# A nanobody against D-alanyl-D-alanine dipeptidase, substitution by substitution

Our target is a D-alanyl-D-alanine dipeptidase from a gammaproteobacterium: MKKTYTLVFIALLSQLAINCSPIESTVSTTLTSTFKELNDGISDDLEKFEITMRYFSKDNFIGRPIPGYYANKAFLTKEAADALLRAQRDFIELGYRLKIYDAYRPQTAVNYFAAWATDLMDSKNKLQYYPNIDKSQLFAEGYIAARSGHSRGSAVDLTLVEIESGREVDMGSPWDFFDPISWAENNQITDQQQANRKLLANIMVTHGFKPLKEEWWHFSFIAEPFPETYFDFPIN

Our starting binder is a nanobody of 116 residues: QVQLVESGGGLVQPRGSLRLSCAASGFTFKDSTQSWYRQAPGKEREMVSTIMIDPSDINYSDSVKGRFTISRDNAKNTVYLHMNSLKPEDTAVYYCNAVTLYIDPWGQGTQVTVSS

The predicted pose of the binder on its target:
């Protein structure tokens, strides 16, 4: 007795085989040789980054998953990823680990942010992320940009967690809080919060990252291998 | 106060060599990442080479790999760029840049011209 579901299964397999073109294989090989998934190849669980890609979830300034983010995975150019692991090892010696909020950002996502910024009726997460800035000013004041170092694979948004407790270190403002209180050298936050921002930044600078004055969480790798290329592969 | 001063530029024949120097003052040089950039007429400034706080940790752009060597001397607060096998396409103003926790100063630049 032959079952009809066998014919349906064969048709699905032929459809999948057609989608596995040589072009996809070539692109995948090139991206593997130029980009590195964070945590790939790390055997010591303590050295692994905590990955929380907020644009994969609704927990971001737009309030919904962002096009281009289809998995909770973080990528950087190989050189930037290797430098970040060296920074991680220094943080571990001090009792901390890095928590990653964003890394490689597809150009599709950057374009989505720019389009969102022009839709003034779409402001549901204003109270949480930009309560003190009119949405109409986010692009003009530089919080939203048409091009991003994240799309070159050379920027990362991150914080510290304490190894012992698993709690995030108190930085004085949340990630992606668009406000002068989030400026790396803001002096209206507590002395401890200022010291915590400096701890993060000191070790990142030691390993060839440059801080961003306006965002305590944002660091750019100085020796960018692709300084003029804005990538757009999906995070799967 | 904070200064980066490049020197050693000039006119050189193809396949020739030059050594650029960048003397730093007014900040803690040993705690900085040091880079050379260049800008040709009508083009954007591009990274040439970067040397980290650990001087064995070095990056080169693809266009200069195997021809240029960056080094640093923390005792003299100076970063060097040894340029060999020079080509007309290396003609540019060369700038040094430092990145510390608080500042990222630039030098005024030195002209390198490789005759065609």
């Amino acid at each position: 007795m032959k079952k009809t579901y066998t014919l349906v299964f064969i048709a699905l397999l032929s459809q999948l085989a057609i989608n596995c073109s040589p072009i996809e294989s070539t692109v995948s090989t090139t991206l593997t040789s130029t980009f590195k998934e964070l945590n790939d190849g790390i055997s010591d669980d303590l050295e692994k980054f905590e990955i929380t890609m907020r644009y994969f979830s609704k927990d971001n300034f737009i309030g919904r998953p962002i096009p281009g983010y289809y998995a909770n995975k973080a990528f950087l150019t190989k050189e930037a990823a290797d430098a970040l692991l060296r920074a991680q090892r220094d943080f571990i010696e001090l009792g901390y680990r890095l928590k990653i909020y964003d890394a490689y950002r597809p150009q599709t996502a950057v374009n989505y942010f720019a389009a969102w910024a022009t839709d003034l009726m779409d402001s549901k997460n204003k109270l949480q992320y930009y309560p003190n800035i009119d949405k109409s000013q986010l692009f003009a004041e530089g919080y939203i940009a048409a091009r991003s170092g994240h799309s070159r694979g050379s920027a990362v948004d991150l914080t510290l967690v304490e190894i012992e407790s698993g709690r995030e270190v108190d930085m004085g403002s949340p990630w992606d809080f668009f406000d002068p209180i989030s400026w790396a050298e803001n002096n209206q936050i507590t002395d401890q919060q200022q010291a915590n921002r400096k701890l993060l930044a000191n070790i990142m600078v030691t390993h060839g990252f440059k801080p961003l004055k306006e965002e305590w969480w944002h660091f750019s790798f100085i020796a960018e291998p692709f300084p003029e290329t804005y990538f757009d592969f999906p995070i799967n | 106060q904070v200064q980066l001063v490049e020197s050693g530029g000039g006119l050189v024949q193809p396949r020739g060599s030059l050594r650029l120097s960048c003397a730093a003052s007014g900040f803690t040089f040993k705690d900085s990442t040091q880079s050379w950039y260049r800008q040709a007429p009508g083009k954007e400034r591009e990274m040439v080479s970067t040397i980290m706080i650990d001087p064995s940790d070095i990056n080169y752009s693809d266009s200069v790999k195997g021809r240029f060597t960056i080094s640093r001397d923390n005792a003299k607060n100076t970063v060097y760029l040894h340029m060999n096998s020079l080509k007309p396409e290396d003609t540019a103003v060369y700038y040094c840049n430092a990145v510390t926790l608080y500042i990222d100063p630039w030098g005024q630049g030195t002209q390198v011209t490789v005759s065609s």

The site we will look at on the target takes in a helical stretch from K198 to H207, then G208 and a strand from F209 to P211. Nearby loops contribute A184, E185, I222, A223 and E228. Numbering runs sequentially along each chain and follows no antibody scheme.

Every structure and every effect on binding here comes from computation, and none has been measured. Each variant is built on the best design so far, which I call the parent. At the outset, the nanobody has no reliable placement on the target.

## I103L

The CDR3 substitution I103L is predicted to strengthen binding. The nanobody now has a defined pose, yet its L103 makes no consistent contact with the target. Leucine may help indirectly, by shaping the loop, but the contacts do not tell us. This variant becomes the parent.

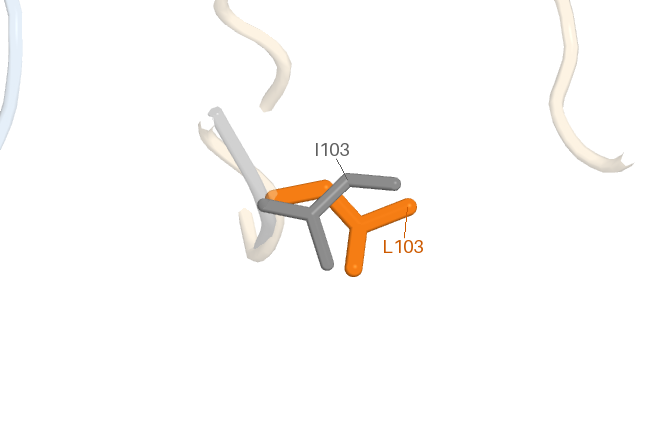
The binder's I103L, with the old side chain gray and the new one orange; target residues, blue in the close-ups, are too distant to appear here. Dashes in these pictures mark polar contacts in a single prediction; the text follows the consensus of the predictions, so the two can differ.

## D104Y

Next to the parent, the D104Y variant is predicted to be much the weaker binder. In CDR3, D104 lies against the target's K210 and forms a salt bridge with it. Tyrosine removes the negative charge and adds a bulky ring, and the pose becomes uncertain. Losing the charge pair is the likely cause, and we keep aspartate.

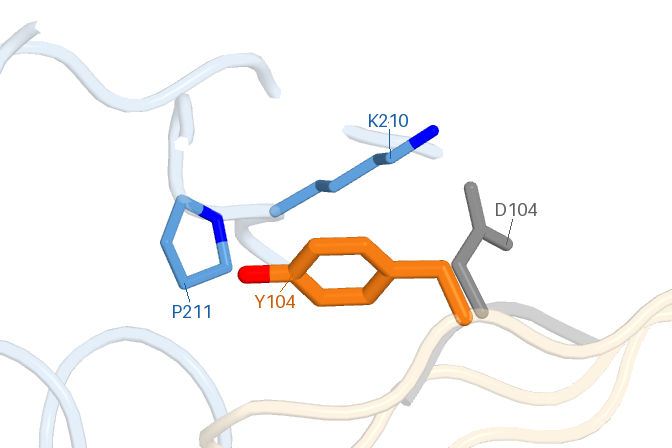
D104Y in the binder, beside the target's K210 and P211.

## I53L+V99H

With I53L+V99H, the nanobody is expected to grip the target far less well. In the parent, I53 of CDR2 touches the target's T206, while V99 of CDR3 sits against the target's K210 and I222. The variant cannot be placed reliably. Histidine may be too large and polar for valine's spot, but the substitutions come together, so we cannot blame either alone. Neither is kept.

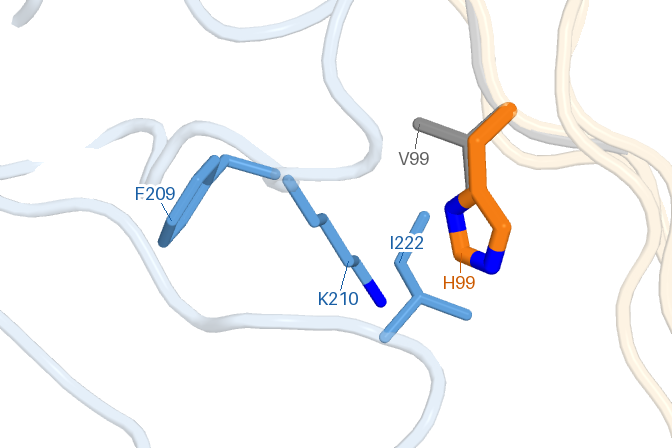
V99H, with the variant laid onto the parent's pose, near the target's F209, K210 and I222.

## L101I

The computed effect of L101I on binding is strongly favorable. Leucine at this CDR3 position touches A201 and N202 on the target's helix. Isoleucine keeps those neighbors and also reaches K198 and V205. The side chains are isomers, so the gain probably comes from shape: branching closer to the backbone seems to fit this helical face better.

Elsewhere, the binder's T33 gains a hydrogen bond to the backbone of the target's V205. Meanwhile, binder M52 leaves target F221, and binder D57 loses its salt bridge to target R86. We carry L101I forward.

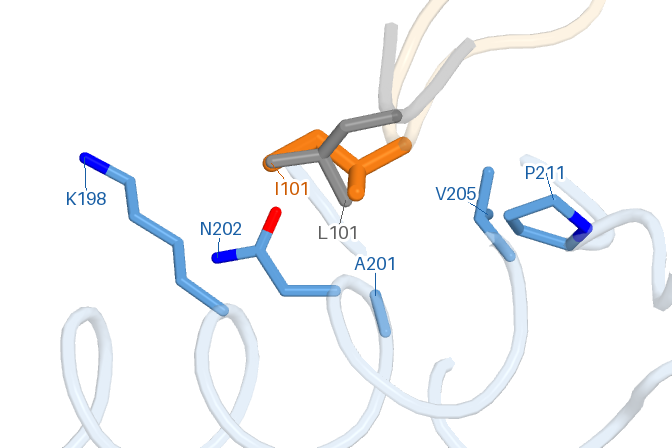
L101I among the target's K198, A201, N202, V205 and P211.

## F29I

The binder with F29I is expected to bind far less tightly than the parent. Neither side chain at this CDR1 position holds a contact with the target. However, the binder's T33 loses its hydrogen bond to target V205, and its M52 and D57 return to target F221 and R86. Phenylalanine here often supports CDR1 from inside a nanobody, so a smaller residue may disturb the interface from a distance. F29 stays.

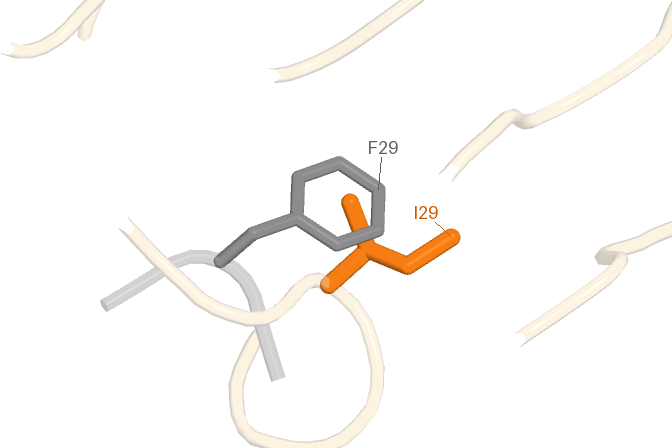
F29I in the binder, with no target residue near enough to be drawn.

## Y102F

With Y102F present, modelled binding appears greatly diminished. The parent's Y102, in CDR3, rests against the target's E185 and K198. Phenylalanine lacks only the hydroxyl, yet no dependable pose remains. A polar tip plausibly suits these charged neighbors, although we have no specific hydrogen bond to point to. We retain tyrosine.

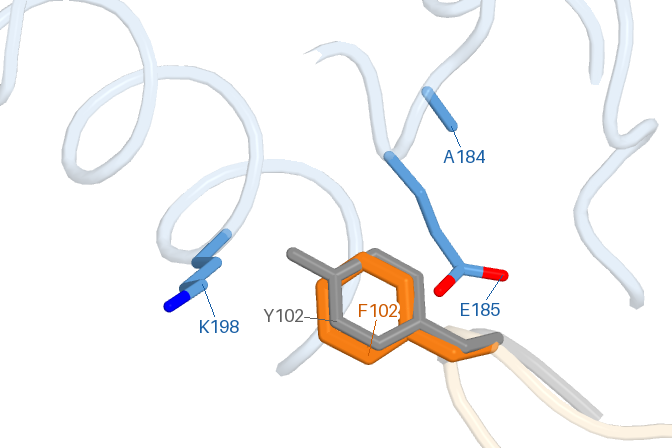
Y102F, superimposed on the parent's pose, with the target's A184, E185 and K198.

## K30S+S35I

Together, the CDR1 substitutions K30S+S35I strengthen predicted binding. Binder position 30 has no persistent target contact as either lysine or serine. At position 35, serine only grazes the target's I222, whereas isoleucine packs against it. That hydrophobic contact is an appealing explanation, though no variant separates it from the effect of K30S. Both substitutions enter the parent.

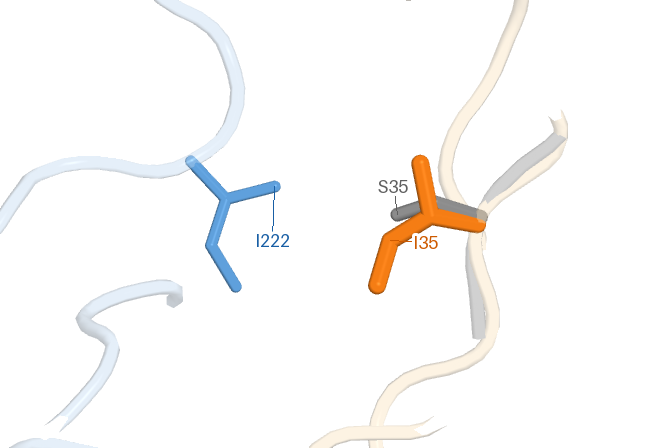
S35I next to the target's I222.

## I101F+Y102H

Compared with the parent, I101F+Y102H is predicted to be a far weaker binder. In this parent, I101 meets the target's K198, A201 and N202, and Y102 meets the target's E185 and K198. With both replaced, the nanobody has no convincing placement. Phenylalanine may crowd the helix, histidine may fall short of tyrosine's reach, or both. The parent stands.

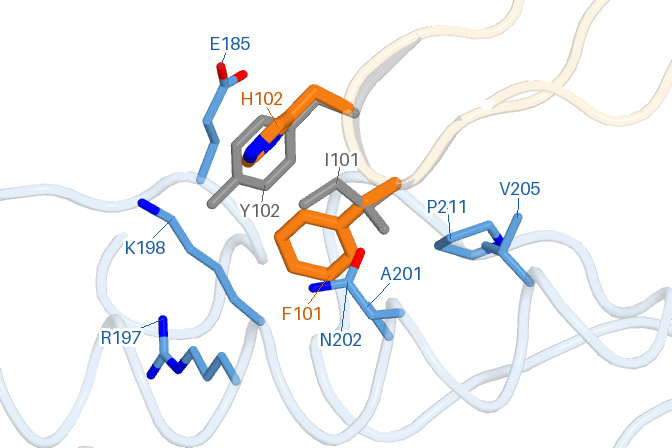
I101F+Y102H laid onto the parent's pose, with target residues including E185, K198, A201, N202 and V205.

## M52L

With M52L, the nanobody is predicted to grip the target much better. Methionine at this CDR2 position lies against the target's G208, and leucine covers H207 as well. Glycine leaves the backbone accessible, and a compact, less flexible hydrophobic side chain may settle onto it more readily. This variant is our new parent.

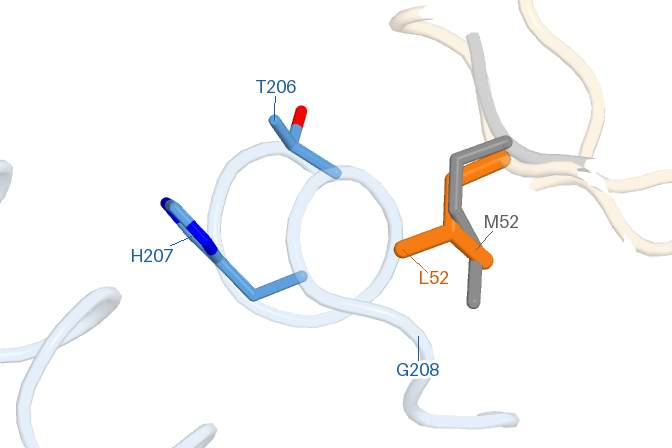
M52L beside the target's T206, H207 and G208.

## N59I

The computed effect of N59I on binding is roughly neutral. Asparagine and isoleucine at this CDR2 position both touch the target's A223, so extra hydrophobicity seems to buy little. The variant also brings the binder's E44 near the target's E228, a pairing of like charges that could offset a small gain. We stay with N59.

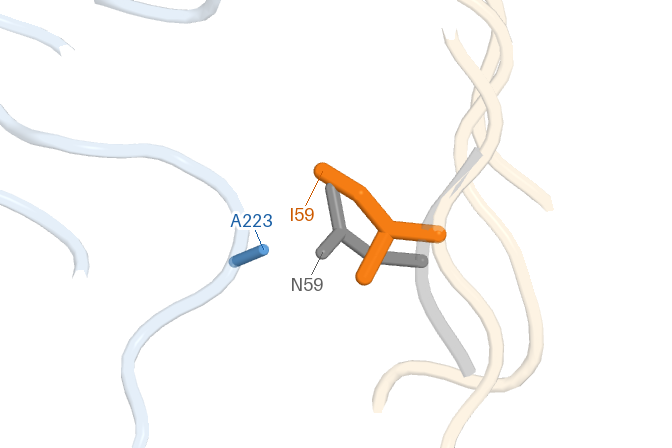
N59I next to the target's A223.

## I101L

The binder with I101L, which restores the starting residue, is expected to bind much less tightly than the parent. Leucine still touches the target's A201 and N202 but gives up K198 and V205. This mirrors L101I in a different sequence background, supporting the idea that the position of the branch matters. Isoleucine remains.

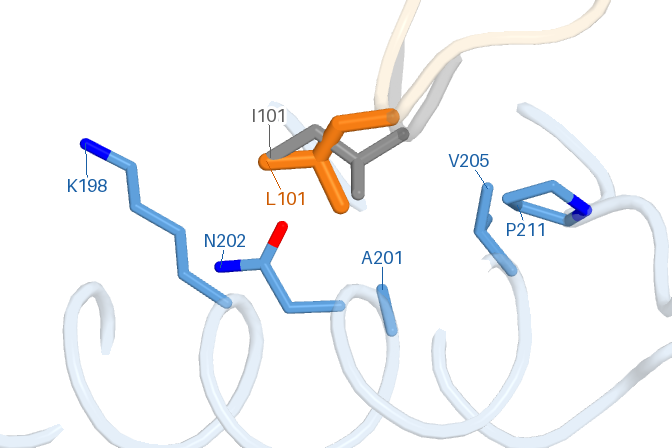
I101L among the target's K198, A201, N202, V205 and P211.

## I35Y

In the presence of I35Y, predicted binding appears sharply reduced. The parent's I35 sits against the target's I222, and with tyrosine the pose is no longer well defined. Taking serine, isoleucine and tyrosine together, I infer that there is room here for a medium aliphatic side chain, but perhaps not for a large ring. We keep I35.

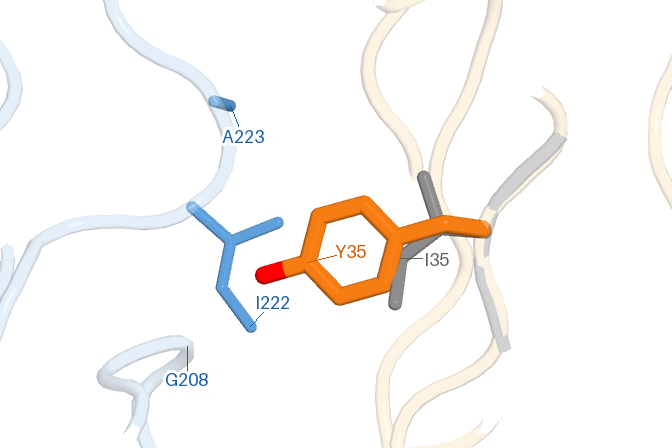
I35Y, overlaid on the parent's pose, with the target's G208, I222 and A223.

## T33Y+L52Y

The combination T33Y+L52Y is predicted to weaken binding greatly. In the parent, T33 of CDR1 contacts the target's I222, and L52 lies over the target's H207 and G208. The variant yields no trustworthy pose. The larger rings may hold closely fitting surfaces apart, though we cannot say which substitution does the damage. Both are dropped.

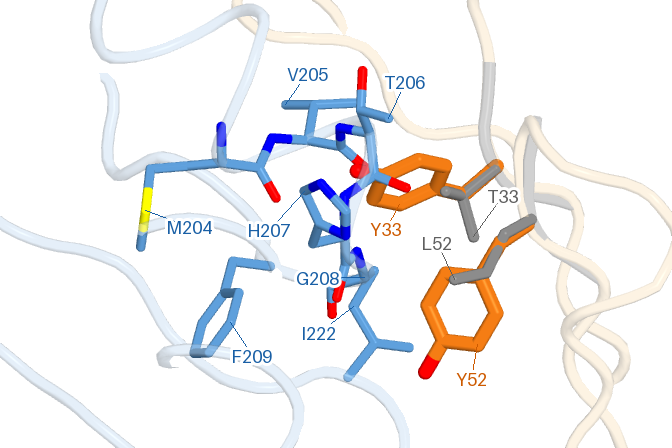
T33Y+L52Y laid onto the parent's pose, with the target's M204 through F209 and I222.

## Y102Q

Against the parent, the Y102Q variant is predicted to be the weaker binder. Glutamine preserves the contact with the target's E185 but loses K198. The setback is milder than that of Y102F, albeit in a different parent. One reading is that a polar end helps beside E185, while tyrosine's ring adds packing along the lysine. Y102 stays.

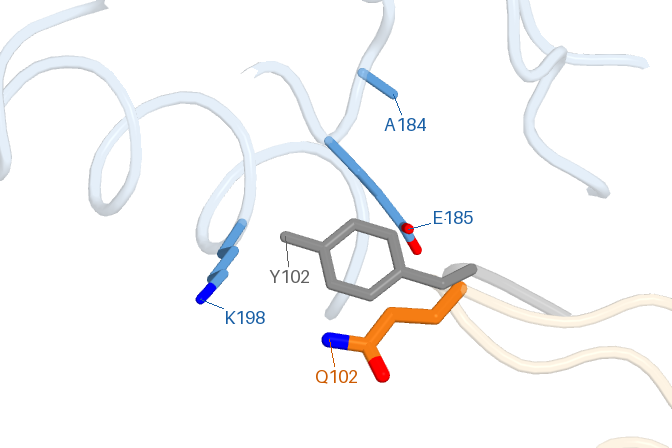
Y102Q near the target's A184, E185 and K198.

## K30S+S35I+M52L+L101I+I103L

The best design overall carries these five substitutions. Its predicted binding is far better than that of the starting nanobody, and its interface is modelled with confidence.

Here is its sequence: QVQLVESGGGLVQPRGSLRLSCAASGFTFSDSTQIWYRQAPGKEREMVSTILIDPSDINYSDSVKGRFTISRDNAKNTVYLHMNSLKPEDTAVYYCNAVTIYLDPWGQGTQVTVSS

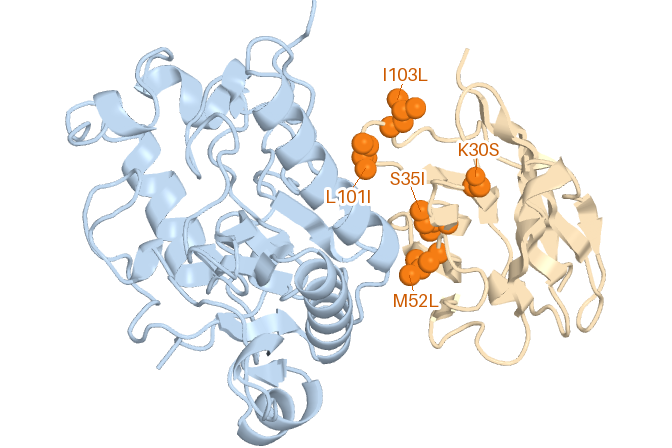
The final complex, with the target pale blue, the binder pale orange and the side chains that differ from the start as orange spheres.

So what does this target want from a binder? In CDR3, the predictions favor isoleucine at 101, lying along the target's K198, A201, N202 and V205, and tyrosine at 102, against the target's E185 and K198. They also favor aspartate at 104 to pair with target K210, while the small V99 sits against target K210 and I222.

In the other loops, they favor compact side chains: leucine at 52 over target H207 and G208, with T33 and I35 against target I222. The binder's framework M47 and its N59 meet target A223, and position 59 accepts isoleucine about equally well. Away from direct contact, the binder's F29 and L103 are preferred, perhaps because they support the loops.

The predictions argue against leucine at binder position 101, against removing the hydroxyl or ring at 102, and against tyrosine at 35 or 104. Variants that put rings at 33, 52, 99 or 101 also fare badly, though each carries a second substitution. On the whole, this site appears to reward a close fit of modestly sized side chains over added bulk.